Fitting a helical minibinder to a glycine-rich sheet

A sheet rich in glycine poses an awkward chemical problem, because much of its surface is bare backbone with few side chains to grip. The site on this DUF4177 domain-containing protein from Mycobacteriaceae combined such a surface with aromatic rings and charged groups, which a binder had to cover without leaving polar atoms stranded away from water.

Target sequence: MGTDQLQSLVPTPANTQVTKGPDTLAEGGVHVFFKVDGSPNDVMTAYKAALEGKGWTVTTMVTSGGDGGGGATYTGTNGAAYGVFDGGGYNTNTYLDVCTWPTKPATPNCARGNR

Starting minibinder, 76 residues: NESRRIRRIRRLVREFRRAVAKARSPDDVRFLLKAFTHRLFDEIANGAPPEVLRFAEETLAREKRGMAERALRLLQ

Predicted complex (target, then binder):
């Protein structure tokens, strides 16, 4: 599965203000970043549904929330493809990192938190 | 201009310190750090004067340490 096919599996969130990428990752992975208008929990709940609409089987690894902050981390599979979906934010801004690979990588790290 | 960016960064620090003080779990802190980092990088996007860049780098390092300390306390 090539980069174009991986990108087609990545939905763009509703109300996306900024898209960055795609950037190449090791093991044939692709990273896309979205800055989204919306509260973190609302955006990530909607994004899970959007992923399922693209055929992903989604596992929730983390959810978090309270007093303006929050987010979620999902993993998923779509055929042989593997994905990590890490989104969080504050108030009405959500920052979503999406990493996909044609097969599950040895180190499926999508969190680039200090960049 | 340079002064405005520094004032916005200081305001951002105050805002996020208040949010971190209310965090209920280490994951809350991690997501706040993610948001803070992106807001801070917005101030230095498209080139920043050296003083602004240095201030932003020092600010990020300091706030990351504070957030890490908060996250550790929440594990207790």
């Amino acid at each position: 599965m090539g980069t174009d096919q991986l990108q087609s599996l990545v939905p763009t969130p509703a109300n996306t203000q900024v898209t960055k990428g795609p950037d190449t990752l090791a093991e044939g992975g692709v990273h896309v970043f979205f800055k989204v208008d919306g509260s973190p929990n609302d955006v990530m709940t909607a994004y899970k549904a959007a992923l399922e609409g693209k055929g992903w089987t989604v596992t929730t690894m983390v959810t978090s929330g309270g007093d303006g902050g929050g987010g979620a981390t999902y993993t998923g599979t779509n055929g042989a493809a593997y994905g990590v979906f890490d989104g969080g934010g504050y108030n009405t801004n959500t920052y979503l990192d999406v990493c996909t690979w044609p097969t599950k990588p040895a180190t499926p790290n999508c969190a680039r938190g200090n960049r | 201009n340079e002064s405005r960016r520094i004032r916005r960064i200081r305001r951002l620090v105050r805002e996020f310190r208040r949010a971190v003080a209310k965090a209920r779990s280490p994951d809350d802190v991690r997501f706040l750090l993610k948001a803070f980092t992106h807001r801070l990088f917005d101030e230095i996007a498209n080139g920043a004067p050296p003083e602004v860049l240095r201030f932003a780098e020092e600010t990020l390092a300091r706030e990351k340490r504070g957030m890490a300390e908060r996250a550790l306390r929440l594990l207790q």

All structures and binding effects described here, however plausible, were computed rather than measured.

The binder's second helix lay across the sheet. Its F31 covered a glycine-rich patch, its R30 and K34 paired with target aspartates, and its A35 and H38 met target Y95. The first helix reached target Y90. Each mutant was made from, and compared with, the best design so far, called the parent sequence.

When A35L was introduced into the parent sequence, predicted binding declined sharply. Binder A35 had sat against target G89 and Y95, and with leucine no reliable binding arrangement emerged. The helix probably lay too close to the sheet here to admit a large, branched side chain.

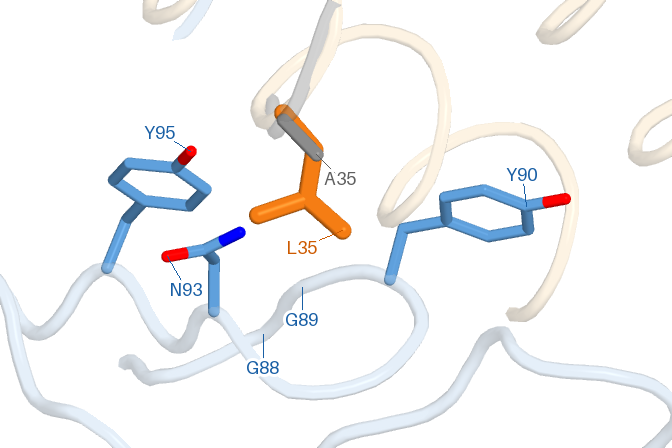
Binder A35L laid onto the earlier pose near target G89 and Y95, with the old side chain gray, the new one orange and target residues blue. These views use one predicted model apiece and draw its polar contacts as dashes; a bond that most other predictions lack is treated as absent in the text.

The binder was changed by H38V, with essentially no net effect on computed binding. Valine rested against target F33 and Y95 as histidine had, although binder F41 lost contact with target R115. The histidine ring thus seemed dispensable, but the substitution was not kept.

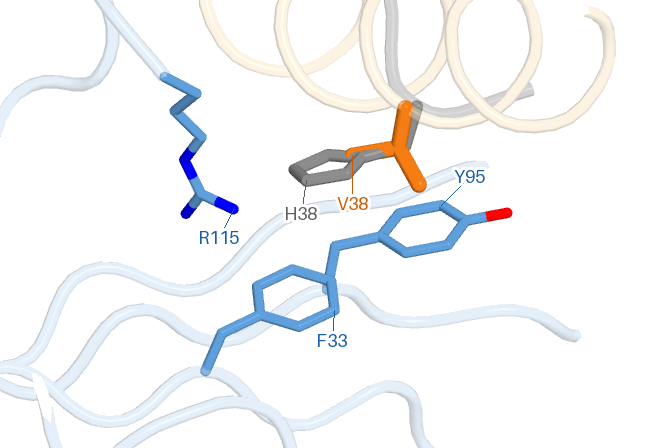
Binder H38V beside target F33, Y95 and R115.

Our calculations indicated that K34R strongly disfavored complex formation. Binder K34 had formed salt bridges with target D86 and D97, hydrogen-bonded to the D86 backbone and lain against G87 and Y95. The mutant could not be placed with confidence. Since arginine preserves the charge, the site probably depended on the reach and compact tip of lysine.

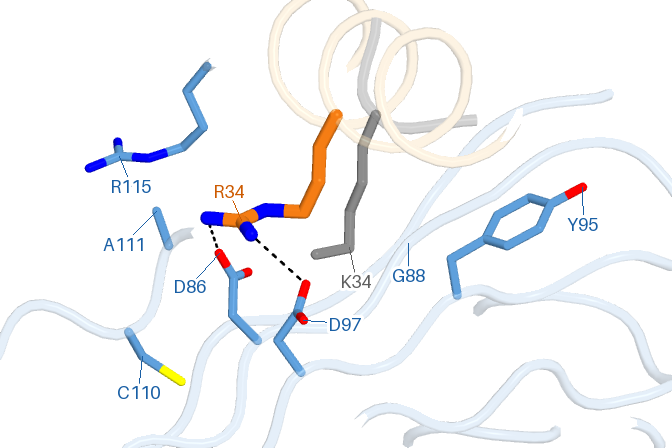
Binder K34R with target D86, Y95 and D97.

With A19V/L60V, the modelled hold of the binder on the target was about unchanged. In the first helix, V19 kept alanine's contact with target Y90 and added G68, while position 60 in the third helix made no steady contact. Gains elsewhere, including a hydrogen bond from binder S25 to target S64, may have been offset by losses such as the salt bridge from binder D42 to target K35.

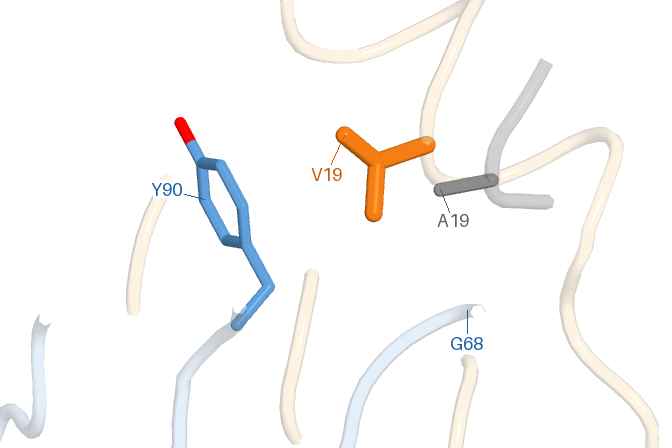
Binder A19V near target G68 and Y90.

With H38N/E57D applied, binding was predicted to be greatly reduced. The binder adopted a different pose, in which N38 left target F33 and Y95 and hydrogen-bonded to D86 and the backbone of R112. Binder position 57, in the third helix, had no steady target contact before or after. The two substitutions came together, so neither could be blamed alone.

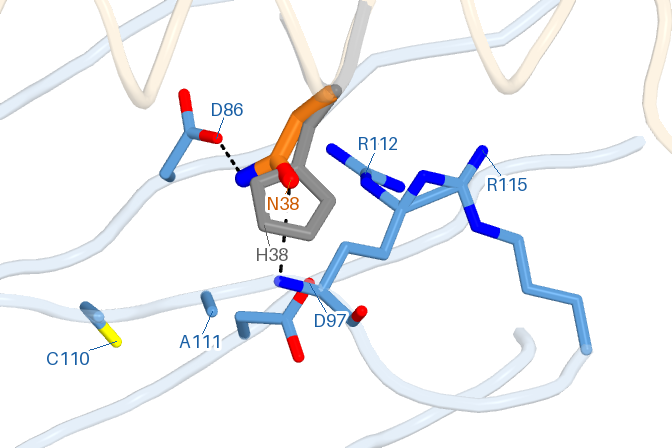
Binder H38N near target D86 and R112, with the old binder laid onto the new pose.

With L32N in place, the binder fell far short of the parent sequence in predicted binding. Leucine in the second helix had pressed against target Y90, whereas asparagine only grazed it. A polar amide is costly to remove from water and was probably a poor replacement for hydrocarbon beside this ring.

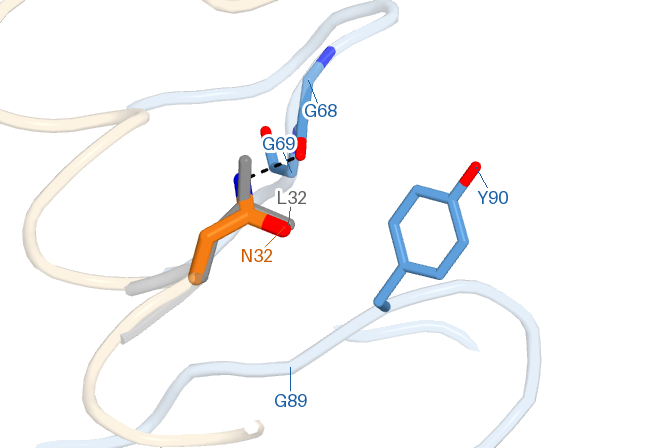
Binder L32N near target G68, G69 and Y90.

When K22T/F31R was introduced, computed binding declined steeply, and no dependable complex was found. Binder K22 had touched target D67, while F31 had covered V62, S64, A72 and the surrounding glycines. Placing a charge where a flat ring had lain on backbone was a likely cause, although the effect of K22T was not separated.

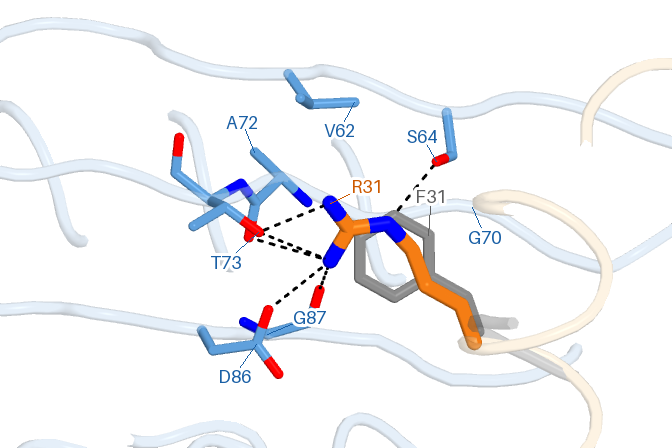
Binder F31R with target V62, S64, G70, A72 and G87.

The binder was next changed by D28S, and predicted binding stayed about level. Serine kept the main-chain hydrogen bond to target S64, gave up aspartate's bonds to S64 and the G65 backbone, and reached the G69 backbone instead. Binder S25 also gained a bond to target S64. This end of the second helix seemed to accept alternative polar pairings, and the parent sequence was retained.

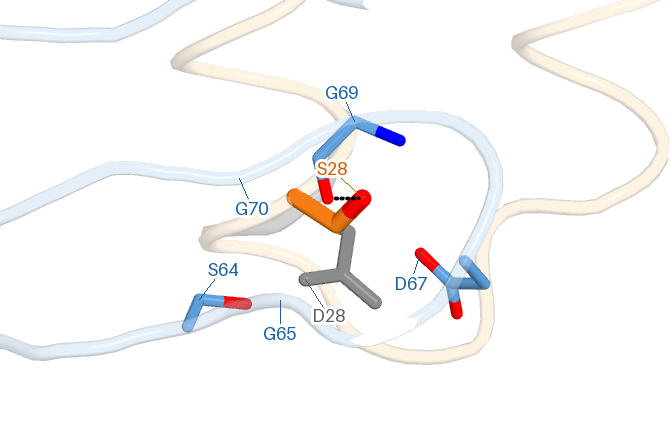
Binder D28S beside target S64, G65 and G69.

Our calculations indicated that F31N/D42Y heavily disfavored complex formation, leaving no trustworthy pose. The pair removed both the binder's ring over the glycine patch and its salt bridge to target K35. That bridge had vanished without net harm in A19V/L60V, which cast suspicion on F31N, though the bulky new tyrosine could also have contributed.

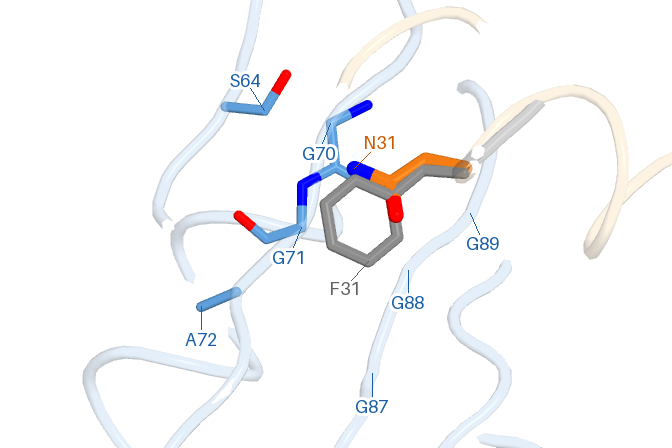
Binder F31N laid onto the earlier pose near target G70, G71, A72 and G87.

With R30Q/H38M, the predicted hold on the target loosened greatly. Binder R30 had hydrogen-bonded to target T73 and formed a salt bridge with D86, whereas glutamine merely brushed R112. Methionine kept the contacts with target F33 and Y95 and added R115, but binder D28 lost hydrogen bonds to the sheet. The missing charge pair was a plausible cause, though it was not tested alone.

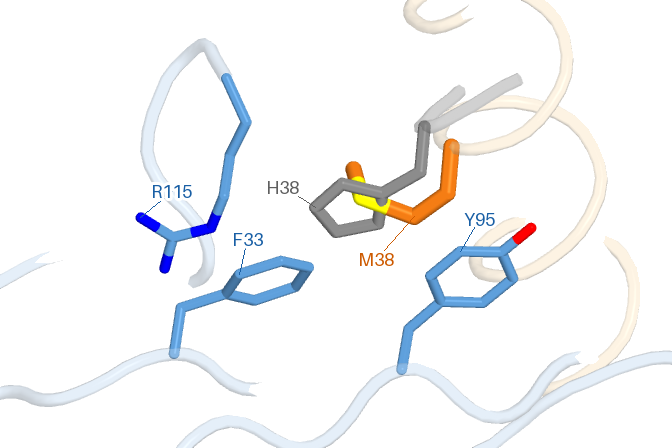
Binder H38M with target F33, Y95 and R115.

With A35S applied, binding was expected to be reduced. Serine still met target G89 and Y95, so its contacts did not explain the decline, but burying a hydroxyl without a partner may have been costly. Together with A35L, this suggested a position suited to something both small and nonpolar.

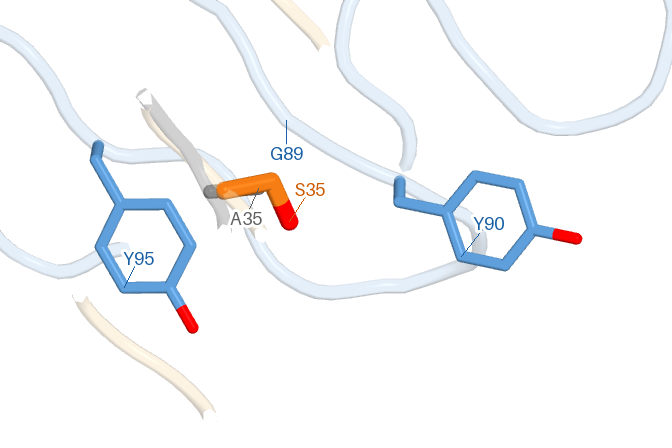
Binder A35S beside target G89, Y90 and Y95.

With F16W in place, the binder underperformed the parent sequence in the calculations. Either ring reached target Y90 from the first helix, but binder D28 lost its bond to the target G65 backbone, and binder F41 parted from target R115. The larger indole may have fitted less comfortably, although the contacts did not establish this.

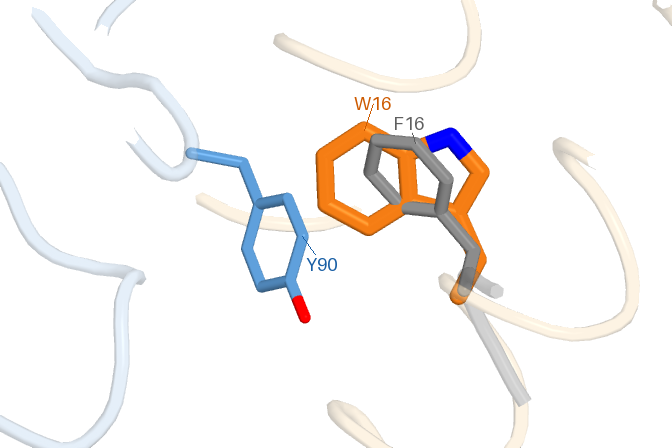
Binder F16W next to target Y90.

When S25T/A45S was introduced, predicted binding improved, and this mutant became the parent sequence. Binder S25, in a loop, had only skimmed target S64. T25 made no steady contact, nor did either residue at position 45 in the second helix. The contacts did not explain the gain. Indeed, the same ones were lost as with F16W, a warning against reading too much into any one lost contact.

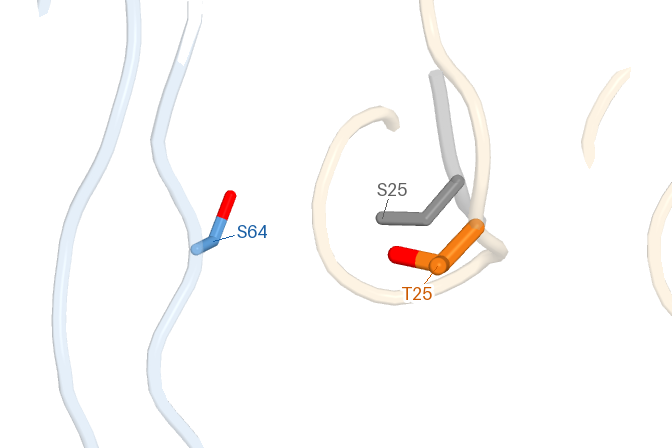
Binder S25T near target S64.

The new parent sequence was changed by H38N alone. What followed was an enhancement of computed binding, and the substitution was carried forward. Asparagine stayed against target F33 and Y95, while binder R39 gained contact with Y95 and binder D42 hydrogen-bonded to it. The smaller side chain may have let its neighbors settle around the tyrosine, though valine had brought no such benefit earlier. The poor result of H38N/E57D therefore probably reflected E57D or the different sequence background.

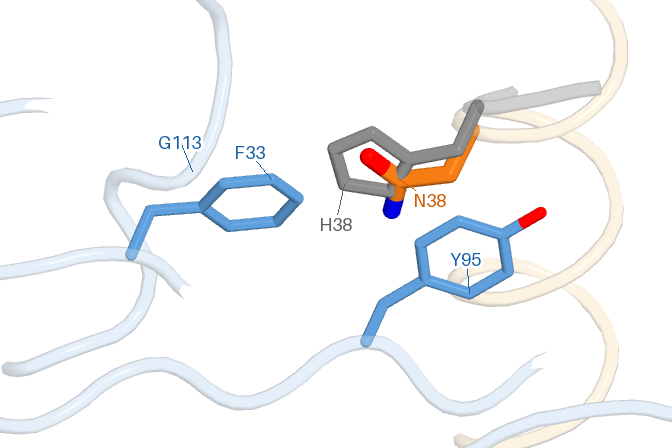
Binder H38N with target F33, Y95 and G113.

Our calculations indicated that R39M favored complex formation, and it joined the parent sequence. Arginine had touched target Y95, whereas methionine lay against both Y90 and Y95. A flexible, uncharged side chain with a polarizable sulfur suits aromatic rings. This apparently outweighed the contacts lost between binder F31 and target G88 and between binder L32 and target Y90.

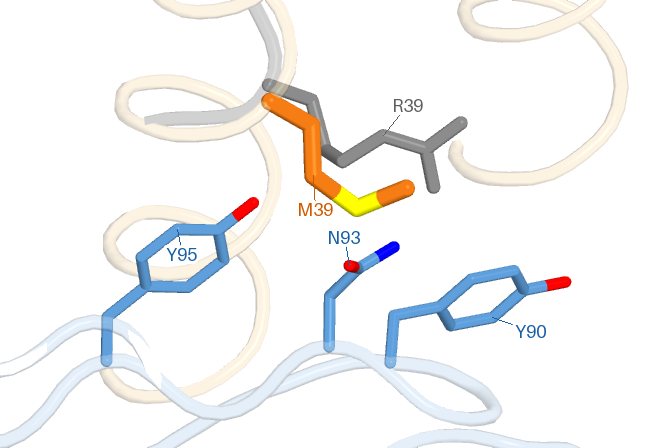
Binder R39M beside target Y90, N93 and Y95.

With K34F/N38I, the modelled hold on the target loosened severely. Phenylalanine touched target G88 and Y95 but could not replace lysine's salt bridges to D86 and D97. Isoleucine met target Y95 and R115 but lacked asparagine's contact with F33 and its hydrogen bond to R115. Binder D42 also lost its bond to target Y95. Although the substitutions were not separated, nonpolar bulk seemed a poor exchange for this polar network.

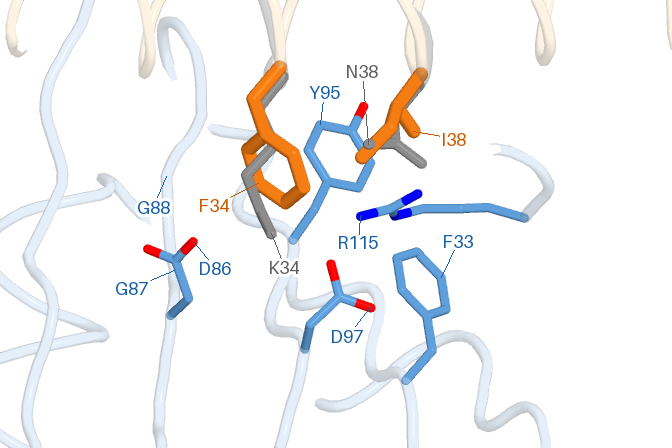
Binder K34F/N38I with target F33, D86, Y95, D97 and R115.

With F16I applied, predicted binding was roughly maintained, and the parent sequence stayed as it was. Isoleucine contacted target Y90 as phenylalanine had. Read alongside F16W, this suggested that a moderately sized hydrophobic side chain was enough here, whether or not it was aromatic.

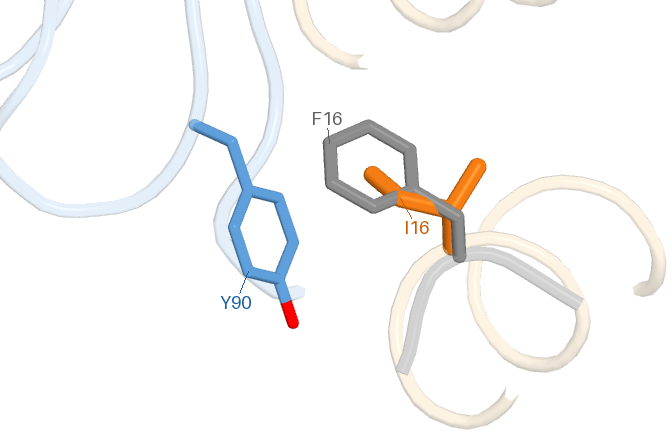
Binder F16I next to target Y90.

The best design overall carried S25T/H38N/R39M/A45S. Its interface was modelled with confidence, and its predicted binding was far better than that of the starting design.

Final sequence: NESRRIRRIRRLVREFRRAVAKARTPDDVRFLLKAFTNMLFDEISNGAPPEVLRFAEETLAREKRGMAERALRLLQ

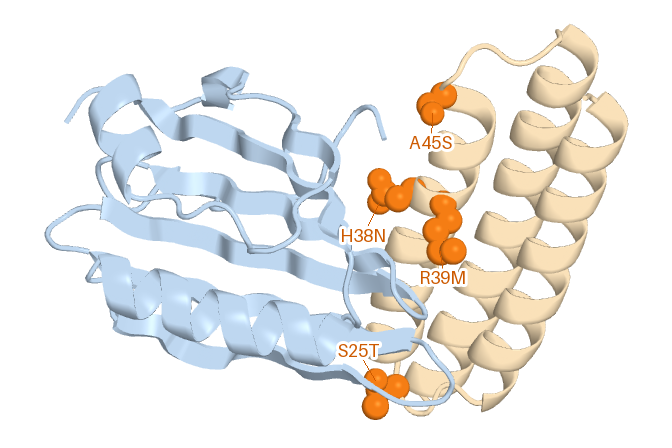
The final complex, with the target pale blue, the binder pale orange and side chains that differ from the start as orange spheres.

Against this target, the predictions favored a helix lying close to the sheet, with a flat phenylalanine at binder position 31 over the glycines, a small alanine at 35 and a nonpolar leucine at 32. They favored lysine specifically at 34, paired with target D86 and D97, and supported keeping arginine at 30 for target T73 and D86. Around target F33, Y90 and Y95, the preferred binder residues were asparagine at 38, methionine at 39 and phenylalanine or isoleucine at 16, with aspartate at 42 linking target K35 and Y95. Binder T25 and S45 helped as a pair for no evident reason, and position 28 tolerated serine.

The predictions argued against bulk or a hydroxyl at binder position 35, asparagine at 32, tryptophan at 16 and even a conservative replacement of K34. On the less direct evidence of paired substitutions, they also disfavored polar or charged side chains at 31 and loss of the charge at 30.